The target is a nucleotidyltransferase domain-containing protein from Bacteroidia, possibly a single domain of it. Its site combines a helix rich in positive charge with the loop and strand that follow.

Target sequence: MNRQHINDLDNEIVKRLKPLKPLRIILFGSYAYGTPTDNSDIDICIVMEKVKSKIEEKRKARKLLKGLPIAKDILIPSKSEYDFYKDEFGSVYMDIDKKGKLLWSNT

Starting minibinder, 85 residues: SRQERRERELEAATIAELEAQLLDLIRAGEFSSSRAQEVFDELLDRMSPEERRRFGREVAREFRAHKVPGQREQDEIVDYLFGPR

Predicted structure:
């Protein structure tokens, strides 16, 4: 996981997402990996212990982040999904695990 | 900002306008886009359970006609719209 400076927006994202009780919050994509433009979405991976409905959990996350002056793109894997795919060549979870910006971890 | 303007536009739109926007995004293969997801959320915040079921039938029709997204994702979305909670 990439160690980087945590800024005010990063802290606000963490604060807002805490009610979901996430295991990890990780930024990925161009914002995290190096060259965001002013119009880039921020890609957010929210690792959860269990996920019954990805649609419902994504809606909850989007509501918690509403009002931030950025466009958001959200992945919300269960821990088992994240752990399974982080070692799969070509998966987005491998990139997130290797290059992602860890904002917060339960452990 | 652009995102703040988009949010104001969503709040000002009627249900009928939001439905039309989402169906256009589905036809364009863009249901997974951040815009489509914002429109989806706003619709579901406003719709009664009966309106949600009616809209679910329309969404299912558009998915069949345009063969996007993949079948598993289509089934998830349709089931969510028909399932009360």
């Amino acid at each position: 996981m990439n160690r980087q400076h945590i800024n005010d927006l990063d802290n606000e994202i963490v604060k807002r997402l805490k009610p979901l009780k996430p295991l990890r919050i990780i930024l990925f994509g161009s914002y995290a990996y190096g060259t965001p433009t002013d119009n880039s979405d921020i890609d957010i991976c929210i690792v959860m212990e269990k996920v019954k409905s990805k649609i419902e959990e994504k809606r909850k996350a989007r509501k918690l982040l509403k009002g931030l002056p950025i466009a958001k793109d959200i992945l919300i894997p269960s821990k088992s999904e994240y752990d399974f795919y982080k070692d799969e060549f070509g998966s987005v979870y491998m990139d997130i695990d290797k290059k992602g910006k860890l904002l917060w971890s339960n452990t | 900002s652009r995102q703040e303007r988009r949010e104001r536009e969503l709040e000002a739109a009627t249900i009928a306008e939001l439905e039309a926007q989402l169906l256009d995004l589905i036809r364009a293969g863009e249901f997974s886009s951040s815009r489509a997801q914002e429109v989806f959320d706003e619709l579901l915040d406003r719709m009664s359970p009966e309106e949600r079921r009616r809209f679910g039938r329309e969404v299912a029709r558009e998915f069949r006609a345009h063969k996007v997204p993949g079948q598993r994702e289509q089934d998830e979305i349709v089931d969510y719209l028909f399932g009360p909670r």

All structures and binding outcomes here are computed, and none has been measured.

Initially, binder helix 1 lies along the target's K66 to K72 stretch, helix 3 sets acidic side chains against target R59, R62 and K63, and helix 5 meets target I55, E56 and R59. Each round alters the parent, the best design so far.

Round 1 tries D41Y/D45Q, and the variant shows a loss of predicted affinity relative to the parent. Binder D41 forms salt bridges with target R59 and R62, and binder D45 with R59 and K63. The variant cannot be placed reliably, but removing both negative charges plausibly weakens its hold on this basic helix.

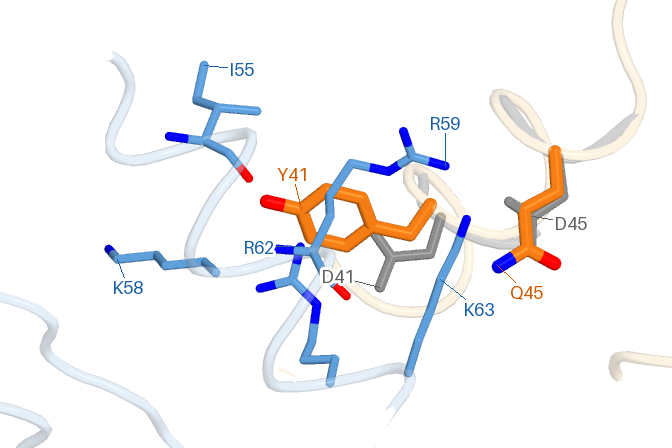
D41Y/D45Q is overlaid on the parent's pose near target R59, R62 and K63, with old side chains gray, new ones orange and target residues blue. Only one of the repeated predictions is pictured each time, with dashes for its possible hydrogen bonds; the text follows the consensus of the predictions, so the two can differ.

When you put in E4K/E7D/D41E in round 2, predicted affinity falls. Binder E4 has no stable contact, while E7 bonds to the target's G67 backbone and pairs with its K72. Shortening E7 and lengthening binder D41 preserves their charges but may spoil their reach, though the new pose is too uncertain to tell.

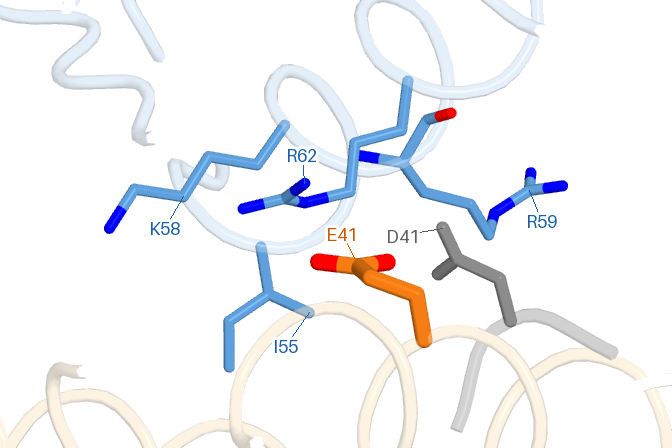
D41E is shown with target I55, K58, R59 and R62.

Round 3 assesses E4I, which is predicted to bind more strongly than the parent. Where glutamate finds no lasting partner, isoleucine rests against target G67 and P69. A nonpolar side chain probably suits the proline ring better than a charged one. E4I is carried forward.

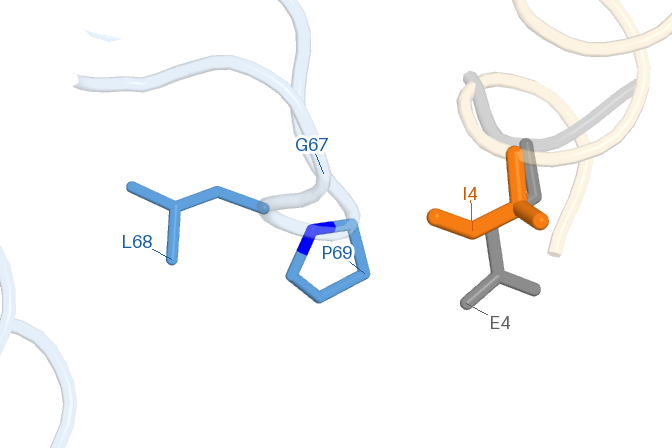
E4I is shown beside target G67, L68 and P69.

In round 4, the binder carrying S34D shows a large loss of predicted affinity. Binder S34 hydrogen-bonds to the target's own D41. No dependable pose emerges, but the likely cause is that a hydroxyl donor gives way to a negative charge facing another negative charge.

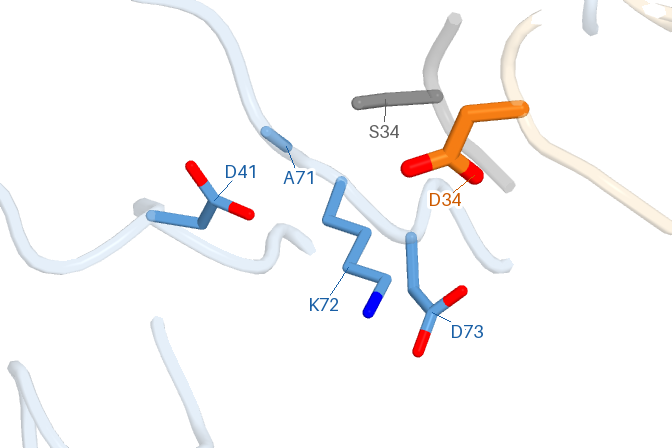
S34D is shown with target D41, K72 and D73.

With Q3F/I4L in round 5, modelled affinity drops. In the parent, Q3 lies against target P69, I70 and A71, and I4 against G67 and P69. A rigid ring and a differently branched side chain may fit this loop less well, but the variant's contacts are unresolved.

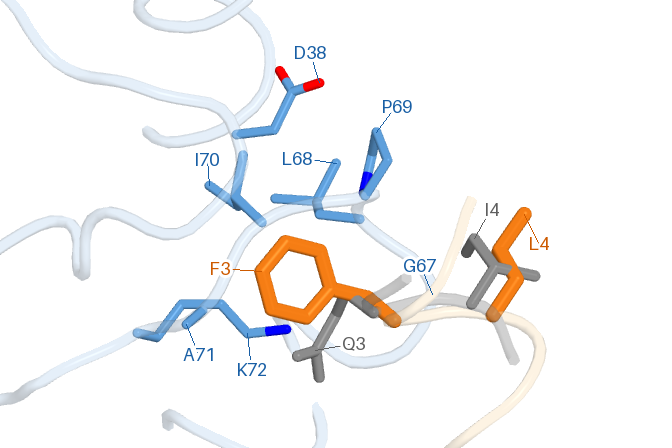
Q3F/I4L is shown along target G67 to K72.

Round 6 tests R2P/L44I, and the variant is expected to bind more tightly than the parent. Proline gives up the hydrogen bond from binder R2 to target N39, I44 touches target R59 as leucine does, and binder I77 loses contact with target I55. These contacts do not explain the gain. Both changes join the parent.

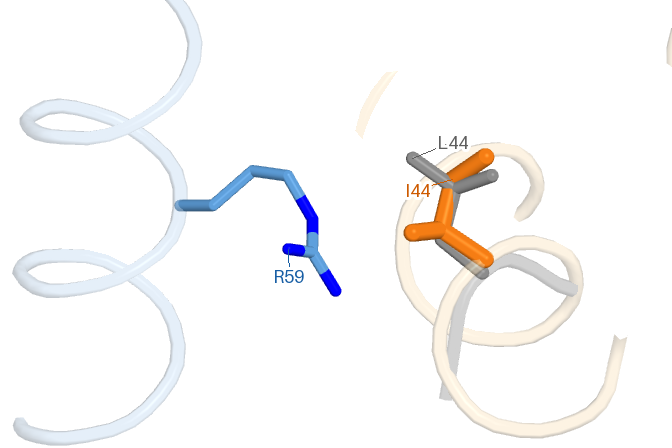
L44I is shown next to target R59.

Round 7 brings Q3D/I4V/E11K and a steep loss of computed affinity. The pose shifts, and binder positions 3 and 4 release the target loop. Lysine at 11 replaces a salt bridge to target K66 with a like charge, presumably repelling it. Binder E7 switches from target G67 and K72 to K66, while binder E42 loses its bridge to K66.

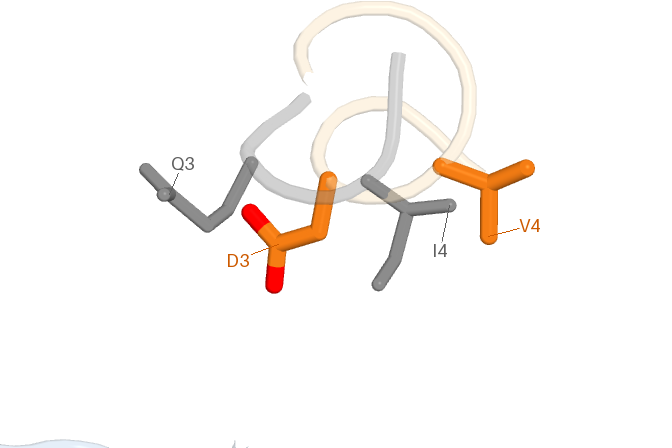
Q3D/I4V is shown with the parent overlaid on the new pose and no target residue near enough to draw.

When you introduce S1W/Q3W in round 8, predicted affinity falls sharply. Binder position 1 loses its contact with target P69, and W3 lies on target G67 to P69 instead of P69 to A71. Binder I4 also leaves P69, and E7 and E11 lose their salt bridges, suggesting that the added bulk unseats helix 1.

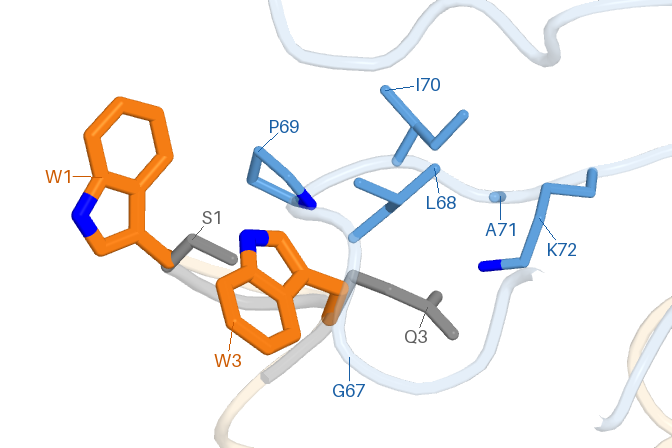
S1W/Q3W is shown along target G67 to K72.

Round 9 assesses R6F/M47F/K67G, which is modelled to bind more strongly than the parent. None of these binder positions touches the target consistently, before or after. The only new contact is packing between binder D41 and target R59, so the benefit may be indirect and its source is unclear. All three changes are kept.

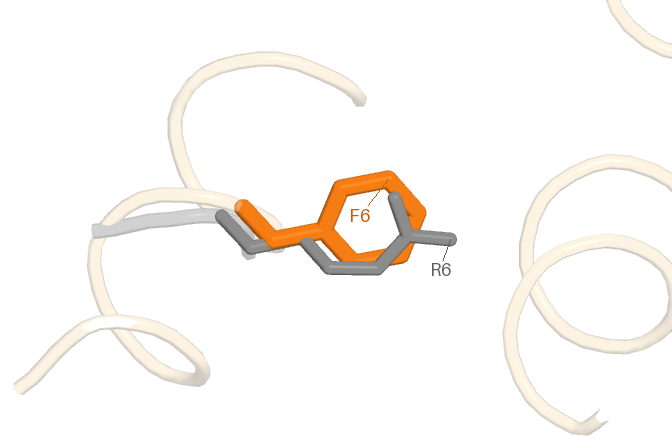
R6F is shown with no target residue near enough to draw.

In round 10, the binder carrying E7W/E11D/F40I shows a large predicted loss of affinity. Tryptophan cannot form E7's salt bridge to target K72, aspartate has less reach than E11 toward target K66, and isoleucine lacks the ring that F40 lays on target I55 and R59. Any of these could matter, and there is no trustworthy pose to separate them.

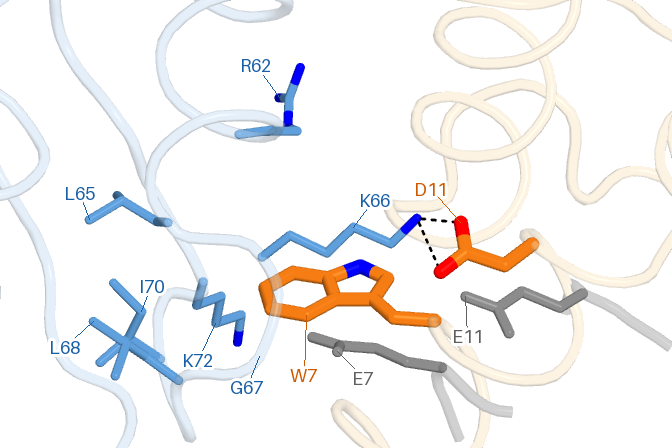
E7W/E11D is shown with target K66, G67 and K72.

Put in F40M/Y80L, as round 11 does, and computed affinity drops steeply. Methionine fails to keep F40's contacts with target I55 and R59. Binder Y80 rests on target I55 and E56 and hydrogen-bonds to E56 and R59, whereas leucine only grazes I55. This patch appears to favor aromatic side chains, although the two changes are not tested separately.

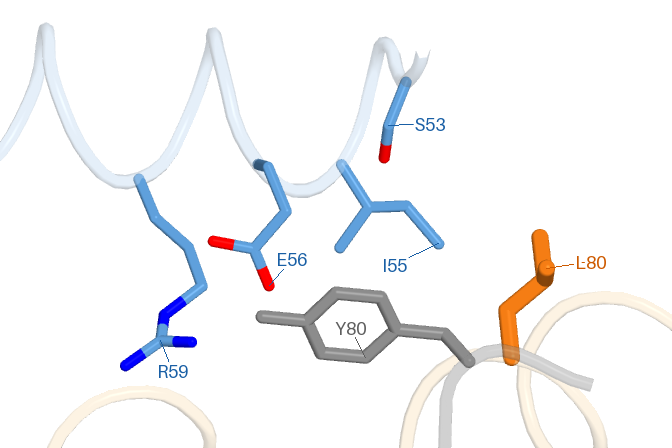
Y80L is shown with target I55, E56 and R59.

Round 12 tests E7D/Q37L/Y80F, which is predicted to bind far more weakly than the parent. Binder L37 still touches target R62, and F80 retains tyrosine's packing but lacks its hydrogen bonds. The shorter D7 merely brushes target K66 and G67. Binder E38 picks up target K72, while S34 loses target D41. Lost polar bonds seem the likeliest cost.

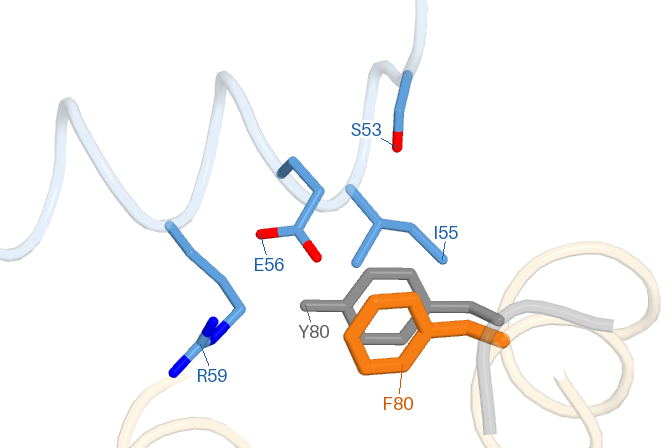
Y80F is shown with target I55, E56 and R59.

In round 13, I4E/S32Q gives lower modelled affinity than the parent. Binder position 4 still touches target P69, and position 32 has no stable contact either way, so the contacts reveal little. The result does agree with round 3, where isoleucine is favored over glutamate.

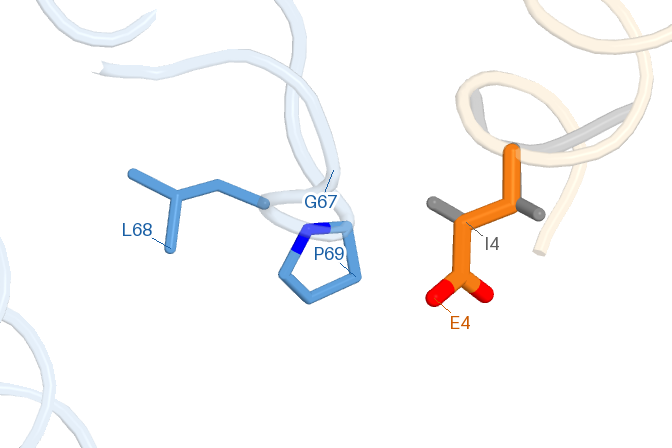
I4E is shown beside target G67, L68 and P69.

When you add D41Y/E76L in round 14, expected affinity falls. Tyrosine spreads over target I55, K58, R59 and R62 but forfeits aspartate's salt bridges, while binder position 76 only skims I55 in either form. Binder E38 gains a bridge to R62 and D45 packs against R59, but S34, Q37 and F40 each lose a contact. Together with round 1, this suggests that charge matters more than bulk at binder position 41.

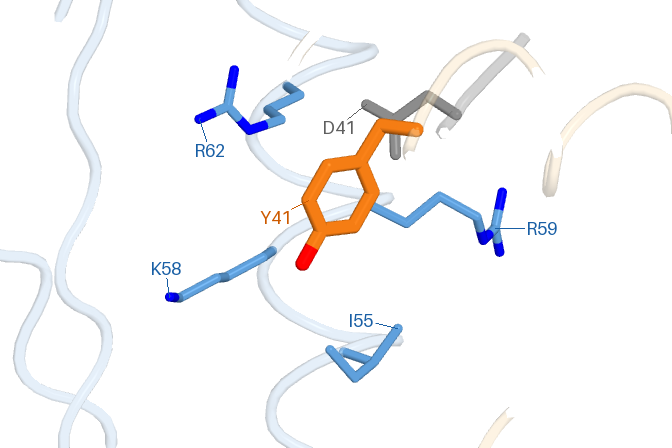
D41Y is shown with target I55, K58, R59 and R62.

Round 15 assesses Q3E/I4E/Y80A, which is computed to bind much less strongly than the parent. Its placement is uncertain. The changes put charges where binder Q3 and I4 meet target P69, and remove Y80's ring and hydroxyl, so both ends of the interface probably suffer.

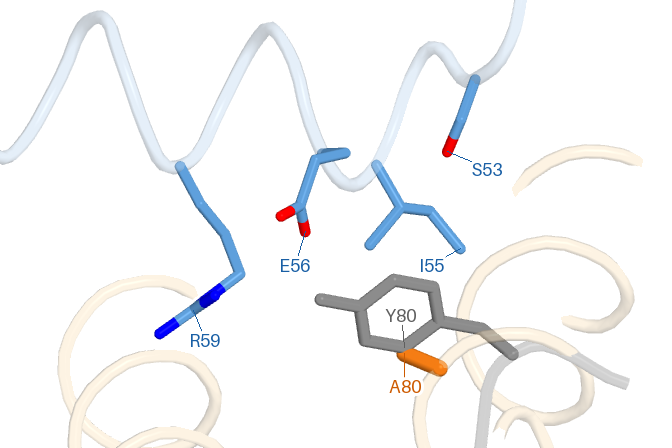
Y80A is overlaid on the parent's pose near target I55, E56 and R59.

In round 16, the binder carrying Y80H shows a large loss of predicted affinity. Histidine still lies against target I55 and E56 but makes neither hydrogen bond to E56 or R59. Binder E76 gains packing on I55, and S34 loses its bond to target D41. This lone change suggests that a ring is not enough, and that tyrosine's hydroxyl and reach matter.

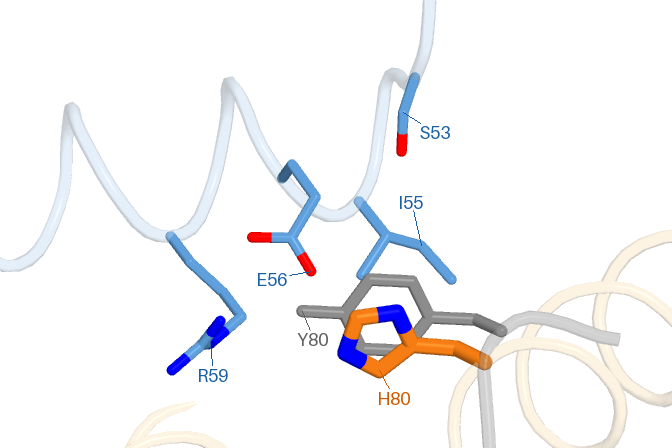
Y80H is shown with target I55, E56 and R59.

The best design is therefore the parent from round 9. It carries R2P/E4I/R6F/L44I/M47F/K67G, has a confidently modelled interface, and is predicted to bind far better than the start.

Final sequence: SPQIRFERELEAATIAELEAQLLDLIRAGEFSSSRAQEVFDELIDRFSPEERRRFGREVAREFRAHGVPGQREQDEIVDYLFGPR

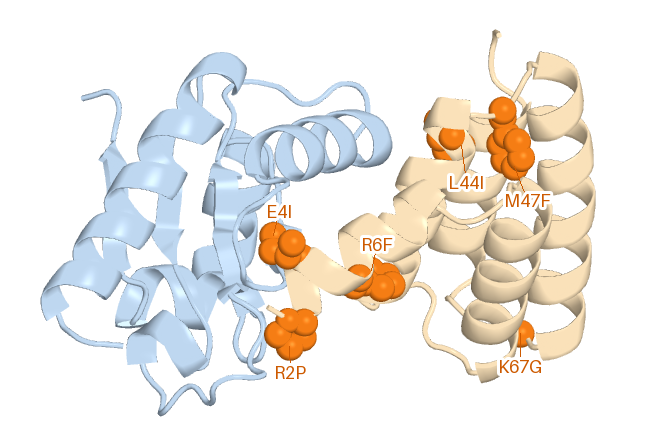
The final complex is shown with the target pale blue, the binder pale orange and side chains that differ from the start as orange spheres.

Against this target, the predictions favor acidic side chains facing the basic residues: binder D41 and D45 for target R59, R62 and K63, and glutamates at 7 and 11 for target K72 and K66. They favor tyrosine at 80, which both packs and hydrogen-bonds, with F40 and I44 covering target I55 and R59 between them. Around target P69 they prefer glutamine at binder position 3 and isoleucine at 4, and opposite target D41 the small hydroxyl of S34.

The clearest things to avoid, each tested alone, are aspartate at 34 and histidine at 80. Combined changes also argue against bulky aromatics at 3 and 7, a shorter acid at 7, positive charge at 11, and trading the salt bridges of helix 3 for more packing.